# An antibody Fv against methylated-DNA--protein-cysteine methyltransferase

A glutamate on a helix, with an antibody loop gathered around it, was the most distinctive residue of this site on methylated-DNA--protein-cysteine methyltransferase, a DNA repair protein. All structures and outcomes described here came from computation, and none was measured.

Target sequence: MAKELGYTMMDSPIGPLLLASTEEGLCYIQFANEQDGLAPLVRWCKKTFVGITPTRNDAINEPAKIQLEEYFAGKRKTFDVPTVLYGTPFQKSVWNELSNIPYGETRSYKDIALAIGAAKAVRAIGGANNRNPIPVIIPCHRVIGSNGALVGYGGGLSIKEYLLSLEEGPLFAHASS

Starting Fv: VH: QVQLQESGPGLVAPSQSLSITCTVSGFSKTKSNDNWVRQPPGKGLEWLGMIFRYGTKHYNSALKSRLSISKDNSKSQVFLKMNSLHTDDTARYYCAREQKGGKQYWGQGTTLTVSS VL: DIVLTQSPASLSASVGETVTITCRASGNIFSYLAWYQQKQGKSPQLLVYSASNLADGVPSRFSGSGSGTQYSLKINSLQPEDFGSYYCQHYGFDLRTFGGGTKLEIK

Computed backbone of the complex, before any changes:
């Protein structure tokens, strides 16, 4: 039972994205061009799998790429591509709870902590949120401070602000088809 | 009706600093992105920087080391600071507000002359 | 950074003519493109956003089109009030960039 990990590149309004999937589903998204993204992907694979080297595979990632393009165009609000999460049990509990936050809504870090039964772990929620391996699709951008502040984001606060703005209705409207 | 008005010093010597205030009035109750744009005499528009609706800030990469933008929501004011002025910083300086639904508002602009 | 190349730099036309101004981006801007009109001595005014959406109050003789790296503003049946300068602008997730402008003059 050999696992293969295929990656692809896509362009987007927030810059190039690297997507990676196994036959079980999408497991990795990175805000990077191919030149800057490959070494981190290889390192992530070494930590996550035994004996897997990522190879280019556009076809395995095509469903996720299409849905992300639709999302950035403002035409898609939910994702239905299969995903697989690799992480600690705590991280996965956080990331699974993030997936319950509807498009255009936000939650506080405290809300997430309460929802997973870890009310005293608010700082650890922030850490797990920032280490989300599948950003955009797993909506870590929808978690903000209790006072509405943007606290942190693995891809930088500019991307977080863009994603929130897209979902709330952009001030400058996104292009429609 | 939303209105923007810039106020600044008019004339400044080289190597000094510029401070311009954009005051917003009218029915401006929604979140906004606020921009600074300048136009040298007889030339095109040059974007200087912005502060986004959630408070993130971005600047023209060529001018970034000399620029600072800030905002005071309680006074409905947006501020531009620019250090180390040169004579080629002489321009009309505009503030511009972007709001939901493609709505934009521009001030009339204020002229800065940088001269010894 | 995205560079916008606007052409022509200047254009002469008569009232009633149709004119087209183009804006080419150095990379895909995903239709995050606006068009502005600036009459002499006045502030810029938004005409088009999202490549093809007319701003409130803009006459239907204006239209924007394009995608990817190529965009156009078309003005049908020019009116006297349409003469002035026109700018395209890319509005990215983290910055804004203006084209060099097109001066539209009466022939």
């Amino acid at each position: 039972m050999a696992k293969e990990l295929g990656y692809t590149m896509m362009d987007s309004p927030i810059g190039p994205l690297l997507l990676a999937s196994t036959e079980e589903g999408l497991c990795y998204i990175q805000f990077a061009n191919e030149q800057d993204g490959l070494a981190p992907l290889v390192r992530w694979c070494k930590k996550t799998f035994v004996g897997i080297t990522p190879t280019r595979n556009d076809a395995i990632n095509e469903p996720a790429k299409i849905q992300l393009e639709e999302y950035f165009a403002g035409k898609r609000k939910t994702f239905d591509v299969p995903t697989v999460l690799y992480g600690t049990p705590f991280q996965k509990s956080v990331w699974n709870e993030l997936s319950n936050i509807p498009y255009g809504e936000t939650r506080s870090y405290k809300d997430i902590a309460l929802a997973i039964g870890a009310a005293k772990a608010v700082r650890a929620i922030g850490g797990a949120n920032n280490r989300n391996p599948i950003p955009v699709i797993i909506p870590c951008h929808r978690v903000i401070g209790s006072n509405g502040a943007l606290v942190g984001y693995g891809g930088g606060l500019s991307i977080k602000e863009y994603l929130l703005s897209l979902e709330e209705g952009p001030l400058f409207a996104h292009a429609s088809s | 009706q939303v209105q923007l008005q810039e106020s600044g010093p008019g004339l400044v010597a080289p190597s000094q600093s510029l401070s311009i205030t954009c005051t917003v009035s009218g029915f401006s109750k929604t979140k906004s992105n606020d921009n600074w744009v300048r136009q040298p005499p007889g030339k095109g528009l040059e974007w200087l920087g912005m502060i986004f609706r959630y408070g993130t800030k971005h600047y023209n990469s060529a001018l970034k080391s000399r620029l600072s933008i800030s905002k005071d929501n309680s006074k409905s004011q947006v501020f531009l600071k620019m250090n180390s002025l040169h004579t080629d910083d002489t321009a009309r300086y505009y503030c511009a507000r972007e709001q939901k639904g493609g709505k934009q508002y521009w001030g009339q602009g204020t002229t800065l002359t940088v001269s010894s | 950074d995205i560079v916008l190349t606007q052409s022509p730099a200047s254009l002469s036309a008569s009232v009633g003519e149709t004119v087209t101004i183009t804006c080419r981006a150095s990379g895909n801007i995903f239709s995050y493109l606006a068009w502005y009109q600036q009459k002499q001595g006045k502030s810029p005014q938004l005409l088009v956003y999202s490549a093809s959406n007319l701003a409130d109050g803009v006459p239907s003789r204006f239209s924007g089109s394009g995608s990817g790296t190529q965009y156009s503003l078309k003005i049908n049946s020019l009116q006297p009030e349409d003469f002035g300068s026109y700018y395209c602008q890319h509005y990215g997730f983290d910055l804004r960039t203006f084209g060099g402008g097109t001066k539209l003059e009466i022939k």

Numbering runs sequentially along each chain and follows no antibody scheme. Binder residues are marked heavy or light, and unmarked residues belong to the target. Each variant was made from, and compared with, the template, meaning the best design up to that point.

In the starting model, heavy F52, R53, Y54 and T56 of CDR-H2 surrounded that glutamate, E161, and heavy R53 also formed a salt bridge with E168. Light F30, Y32 and F93 covered the D11 to I14 loop and the helix face around Y162. Both chains met the target's tail, where F172 rested against heavy E98 and light A34, L46, Y49 and Y91.

## Tyrosines along the helix and tail

Variant 1 combined heavy Y54I with light Y49F and N53L, and was predicted to impair binding severely. Heavy Y54 had lain against L150, E161 and L164 and hydrogen-bonded to E168, a bond that an isoleucine side chain cannot make. Light Y49 had touched F172 and A173, while light N53 had no steady partner. The variant could not be placed reliably, so its contacts were unknown and no single substitution could be blamed.

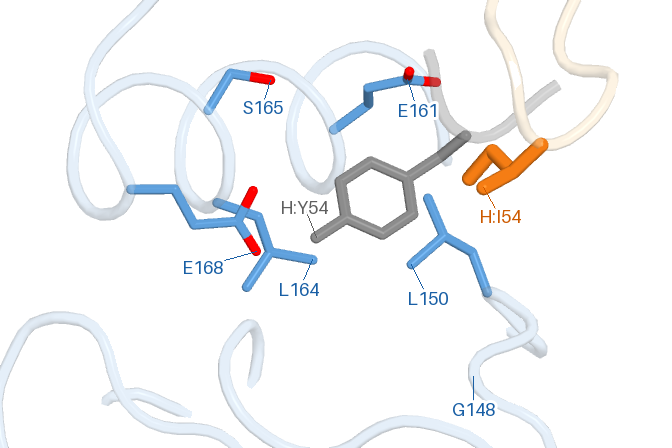
Heavy Y54I laid onto the template's pose, with the old side chain gray, the new one orange, and target residues including L150, E161, L164 and E168 blue. Dashes in these pictures mark polar contacts in a single prediction; some don't hold up in repeat predictions, and the text doesn't count them.

Variant 2 carried heavy S32A, N33I and Q99G with light Y32L, and the modelled interaction stayed about as strong. Light Y32 had hydrogen-bonded to Y162 and H174, whereas leucine kept only the packing against P13. Heavy positions 32 and 33 lost touch with L171, and heavy G99 still grazed it. New CDR-H2 contacts with G148 and S158 may have offset the losses. The template was kept.

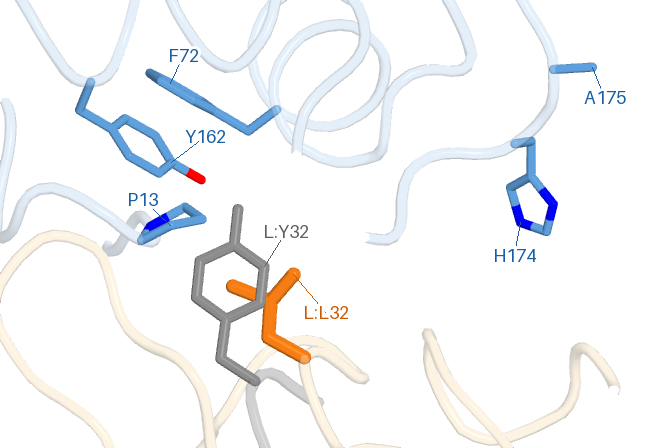
Light Y32L beside P13, Y162 and H174.

Variant 3 made light Y32L alone, which was predicted to destabilize the complex. Lacking the ring and hydroxyl, leucine only brushed P13 and Y162. The pose shifted, and the hydrogen bonds from heavy H58 to S158 and from heavy R53 to the G169 backbone disappeared. By inference, the heavy substitutions of variant 2 had, as a group, compensated for this cost.

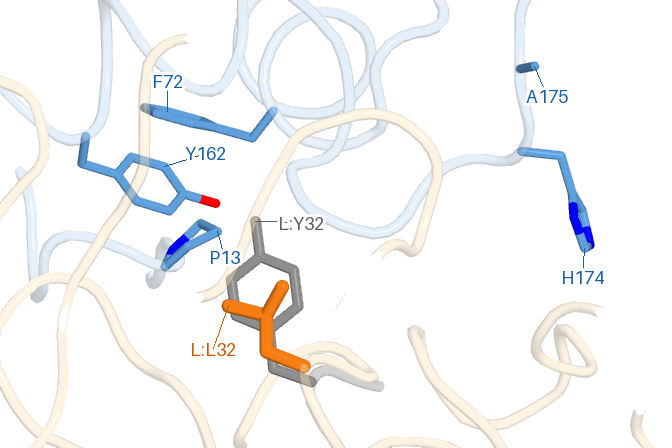
Light Y32L with P13, F72, Y162 and H174.

## CDR-H2 and the acidic helix

Variant 4 introduced heavy F52N, R53K and T56K, and the modelled interaction became far weaker. All three original residues had contacted E161. Lysine might seem suited to an acidic helix, but it reproduces neither threonine's short-range hydroxyl bond nor arginine's broad array of hydrogen-bond donors. With no dependable pose for the variant, that explanation remained conjecture.

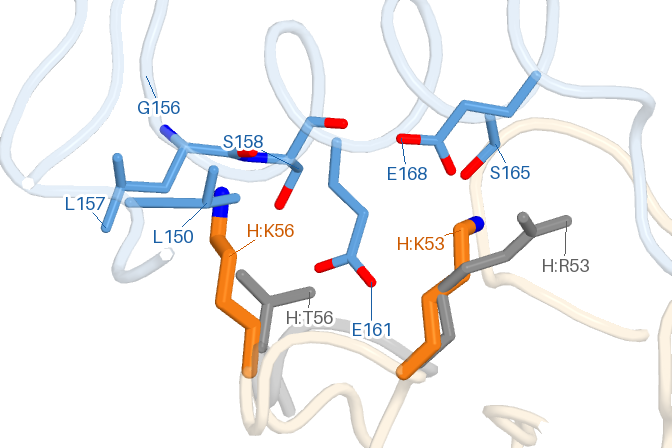
Heavy R53K and T56K laid onto the template's pose, near L157, E161, S165 and E168.

Variant 5 joined heavy F52Y, Y54G and G101Y to light F93M, and was predicted to destabilize the complex greatly. Heavy G54 retained the backbone hydrogen bond to E161 but had no side chain to cover L150 and L164 or reach E168, plausibly the largest loss. Light M93 kept the old hydrophobic partners but let go of S158. Heavy Y52 still leaned on E161, and heavy Y101 merely skimmed the tail.

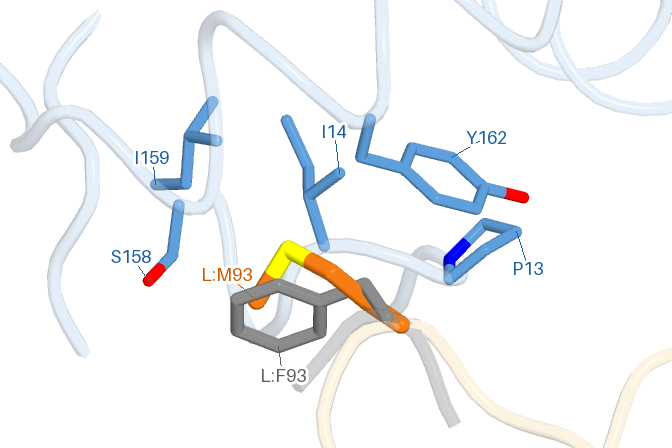
Light F93M among I14, S158, I159 and Y162.

With heavy F52W, heavy T56I and light F93Y, variant 6 had a much weaker modelled interaction. Heavy I56 still touched L157 and E161, but both of threonine's hydrogen bonds to E161 were gone. The bulkier heavy W52 spread onto Y162 and S165, while heavy R53 lost its own backbone bond to E161. Light Y93 kept the same partners as before, so disturbed bonding around E161 seemed the likelier cause.

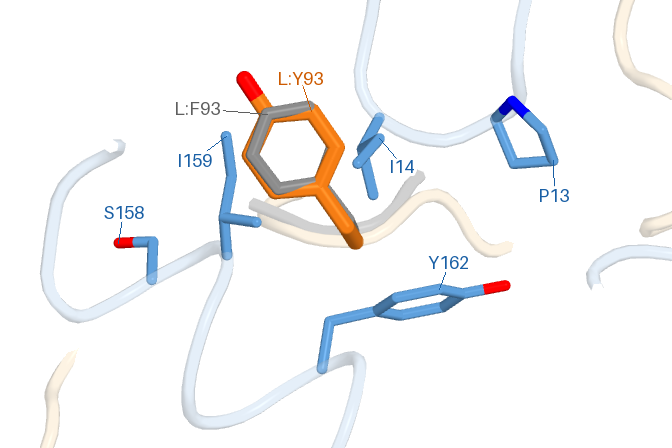
Light F93Y facing I14, S158, I159 and Y162.

Variant 7 brought together heavy K31S, Y54R, E98N and Q99E, and was predicted to improve binding. Heavy R54 preserved the packing against L150, E161 and L164 and formed a salt bridge with E168. Arginine probably suited this spot because its aliphatic stem can cover leucines while its charged tip meets a carboxylate.

Heavy N98 traded packing on F172 for a hydrogen bond to the L171 backbone, and the glancing contacts of heavy positions 31 and 99 moved from L171 to F172. The pose also shifted, so the credit belonged to the whole set. This variant became the template.

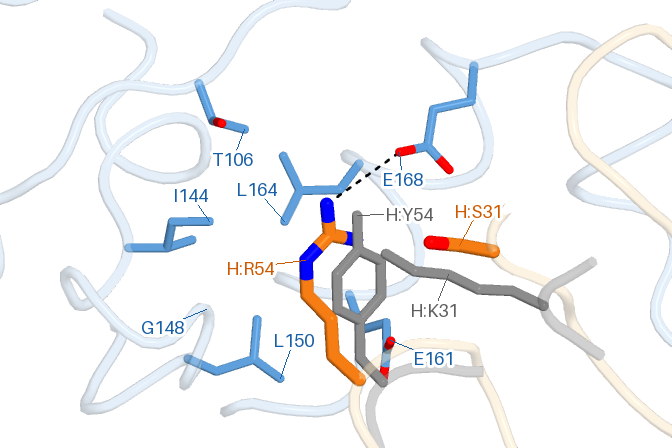
Heavy Y54R and K31S, with target residues including L150, E161, L164 and E168.

## The loops around the tail

Variant 8 added heavy N33I, heavy Q104N and light Y91L, and the modelled interaction grew stronger. In the template, heavy N33 had bonded to the F172 backbone and light Y91 had rested on H174. Now heavy I33 lay against P170 and L171, and light L91 against F172, suggesting a better match to this nonpolar stretch. Heavy N104 gave up a faint contact with L171. The pose moved again, bringing heavy S31 into a hydrogen bond with E168. All three substitutions were carried forward.

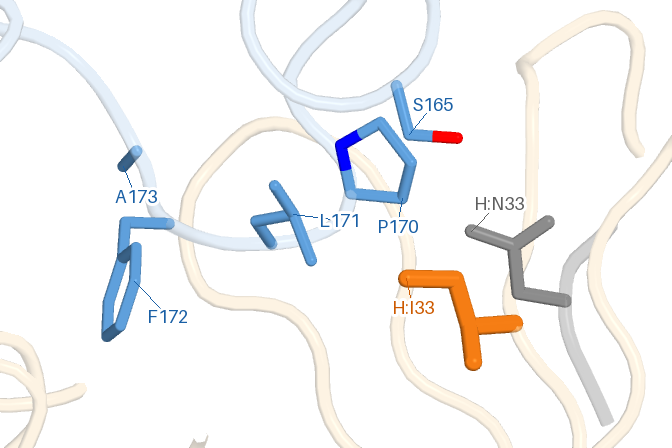
Heavy N33I next to P170, L171 and F172.

In variant 9, the single substitution heavy S31I was predicted to impair binding. Serine had bonded to E168 and nestled against P170. Isoleucine made no lasting contact, and heavy I33 lost L171 as well. A small hydroxyl-bearing residue apparently fitted beside the carboxylate better than a branched hydrocarbon.

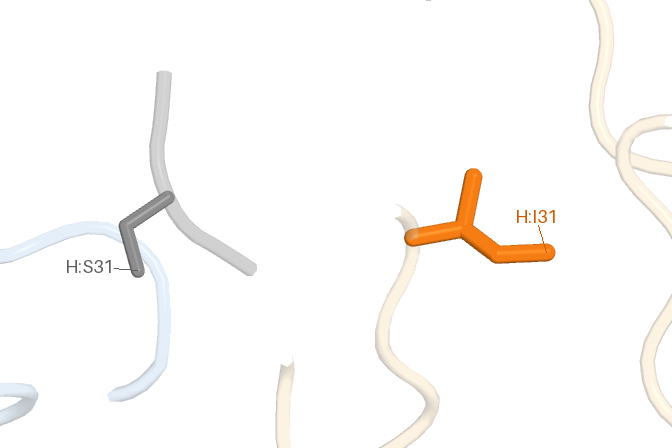
Heavy S31I, with the old binder laid onto the new pose and no target residue near enough to draw.

Variant 10, heavy G101V, weakened the modelled interaction. Glycine had only grazed G169, and valine found no steady partner, so the contacts did not explain the result. CDR-H3 may have needed glycine's backbone freedom.

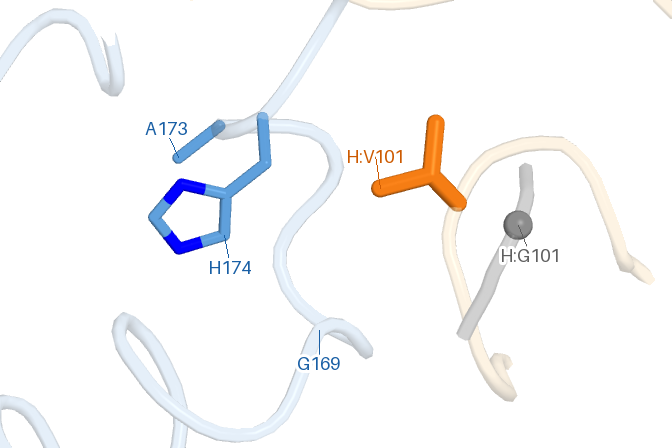
Heavy G101V with G169, A173 and H174.

## The helix around E161 and Y162

Heavy F52R, variant 11, was predicted to destabilize the complex sharply. Phenylalanine had covered E161 and S165, whereas arginine touched E161 and Y162 without forming a salt bridge. Heavy R54 gained a bond to the G148 backbone, but heavy S31 lost P170 and heavy I33 lost L171. The ring's shape probably mattered more here than complementary charge.

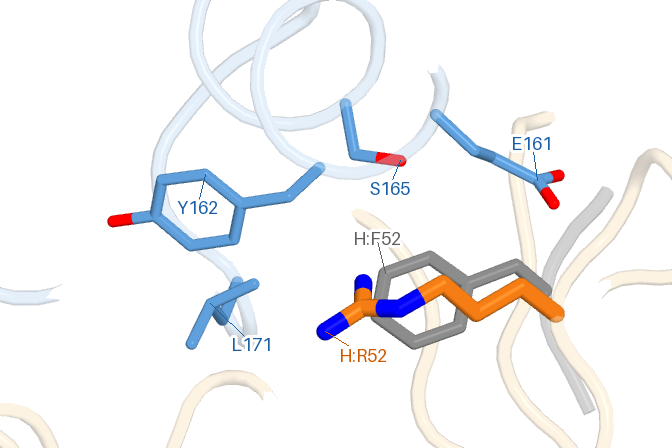
Heavy F52R beside E161, Y162, S165 and L171.

Variant 12 made light Y32L on the current template, and was predicted to stabilize the complex. Leucine gave up hydrogen bonds to Y162 and the F72 backbone, kept P13 and gained A173. The same substitution had been unfavorable in variant 3, but the pose had since moved and the tyrosine no longer bonded to H174. A compact nonpolar side chain may have fitted better against the repositioned tail. This variant became the template.

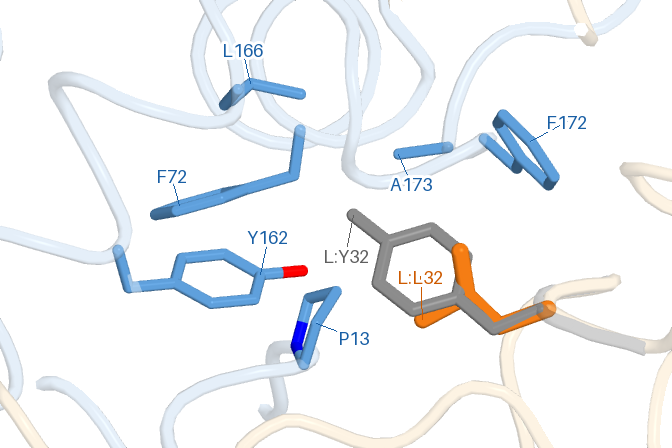
Light Y32L among P13, F72, Y162 and A173.

Variant 13 combined heavy T56N and N98I with light Y49N, and predicted binding was impaired. Heavy N56 gained a hydrogen bond to S158 but lost the side-chain bond to E161. Heavy N98 and light Y49 had both pressed against F172, and their replacements met P170 and A173 instead. Although light L32 picked up F172, changes at either the helix or the tail could have been responsible.

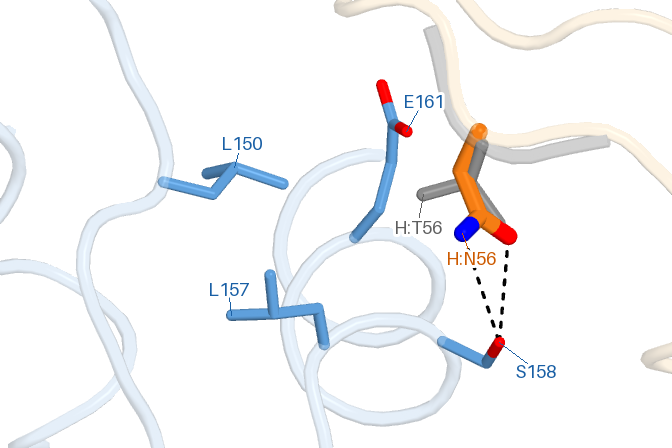
Heavy T56N near L157, S158 and E161.

With heavy T56E, variant 14, the modelled interaction became far weaker. Threonine's hydrogen bonds to E161 gave way to a carboxylate close to that same glutamate, and heavy R53 lost its backbone bond there too. Repulsion between like charges, added to the missing bonds, was the likely reason.

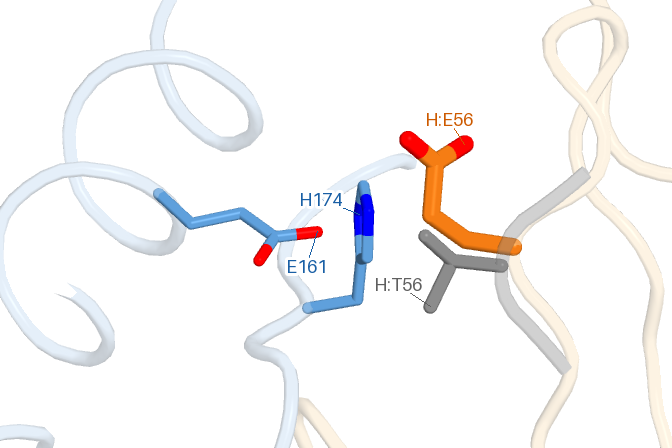
Heavy T56E with E161 and H174, the old binder laid onto the new pose.

## The whole interface

Variant 12 was the best design overall, with predicted binding far stronger than at the start. It carried heavy K31S, N33I, Y54R, E98N, Q99E and Q104N, and light Y32L and Y91L.

Final Fv: VH: QVQLQESGPGLVAPSQSLSITCTVSGFSKTSSIDNWVRQPPGKGLEWLGMIFRRGTKHYNSALKSRLSISKDNSKSQVFLKMNSLHTDDTARYYCARNEKGGKNYWGQGTTLTVSS VL: DIVLTQSPASLSASVGETVTITCRASGNIFSLLAWYQQKQGKSPQLLVYSASNLADGVPSRFSGSGSGTQYSLKINSLQPEDFGSYYCQHLGFDLRTFGGGTKLEIK

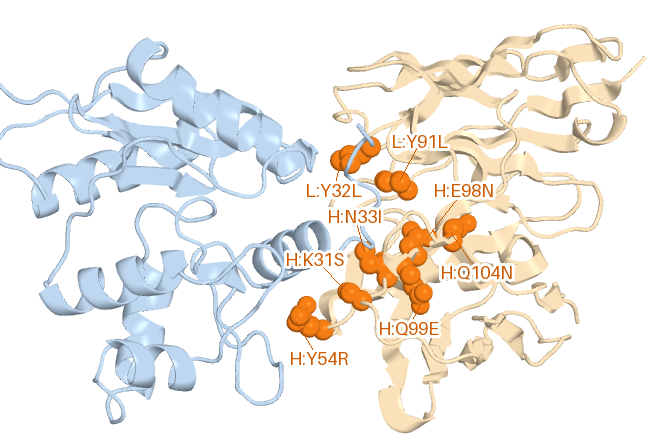
The whole final complex, with the target pale blue, the binder pale orange and side chains that differ from the start as orange spheres.

At the acidic helix, the predictions favored precise hydrogen bonding: heavy T56 and the CDR-H2 backbone on E161, with heavy R53, heavy R54 and the small hydroxyl of heavy S31 on E168. They also favored phenylalanine at heavy 52, and a side chain at heavy 54 long enough to cover L150 and L164.

At the tail they favored largely nonpolar packing, with heavy I33 on P170 and L171, and light L46, Y49 and L91 around F172, although these positions were never varied alone. Light F30 and F93 supplied aromatic cover near P13 and I14, and leucine at light 32 was preferred only in the later pose.

The predictions disfavored negative charge at heavy 56, arginine at heavy 52, isoleucine at heavy 31 and valine in place of heavy G101. Every variant that shortened heavy 54 or removed the hydroxyl of heavy T56 was also predicted to bind more weakly, though most carried other substitutions too.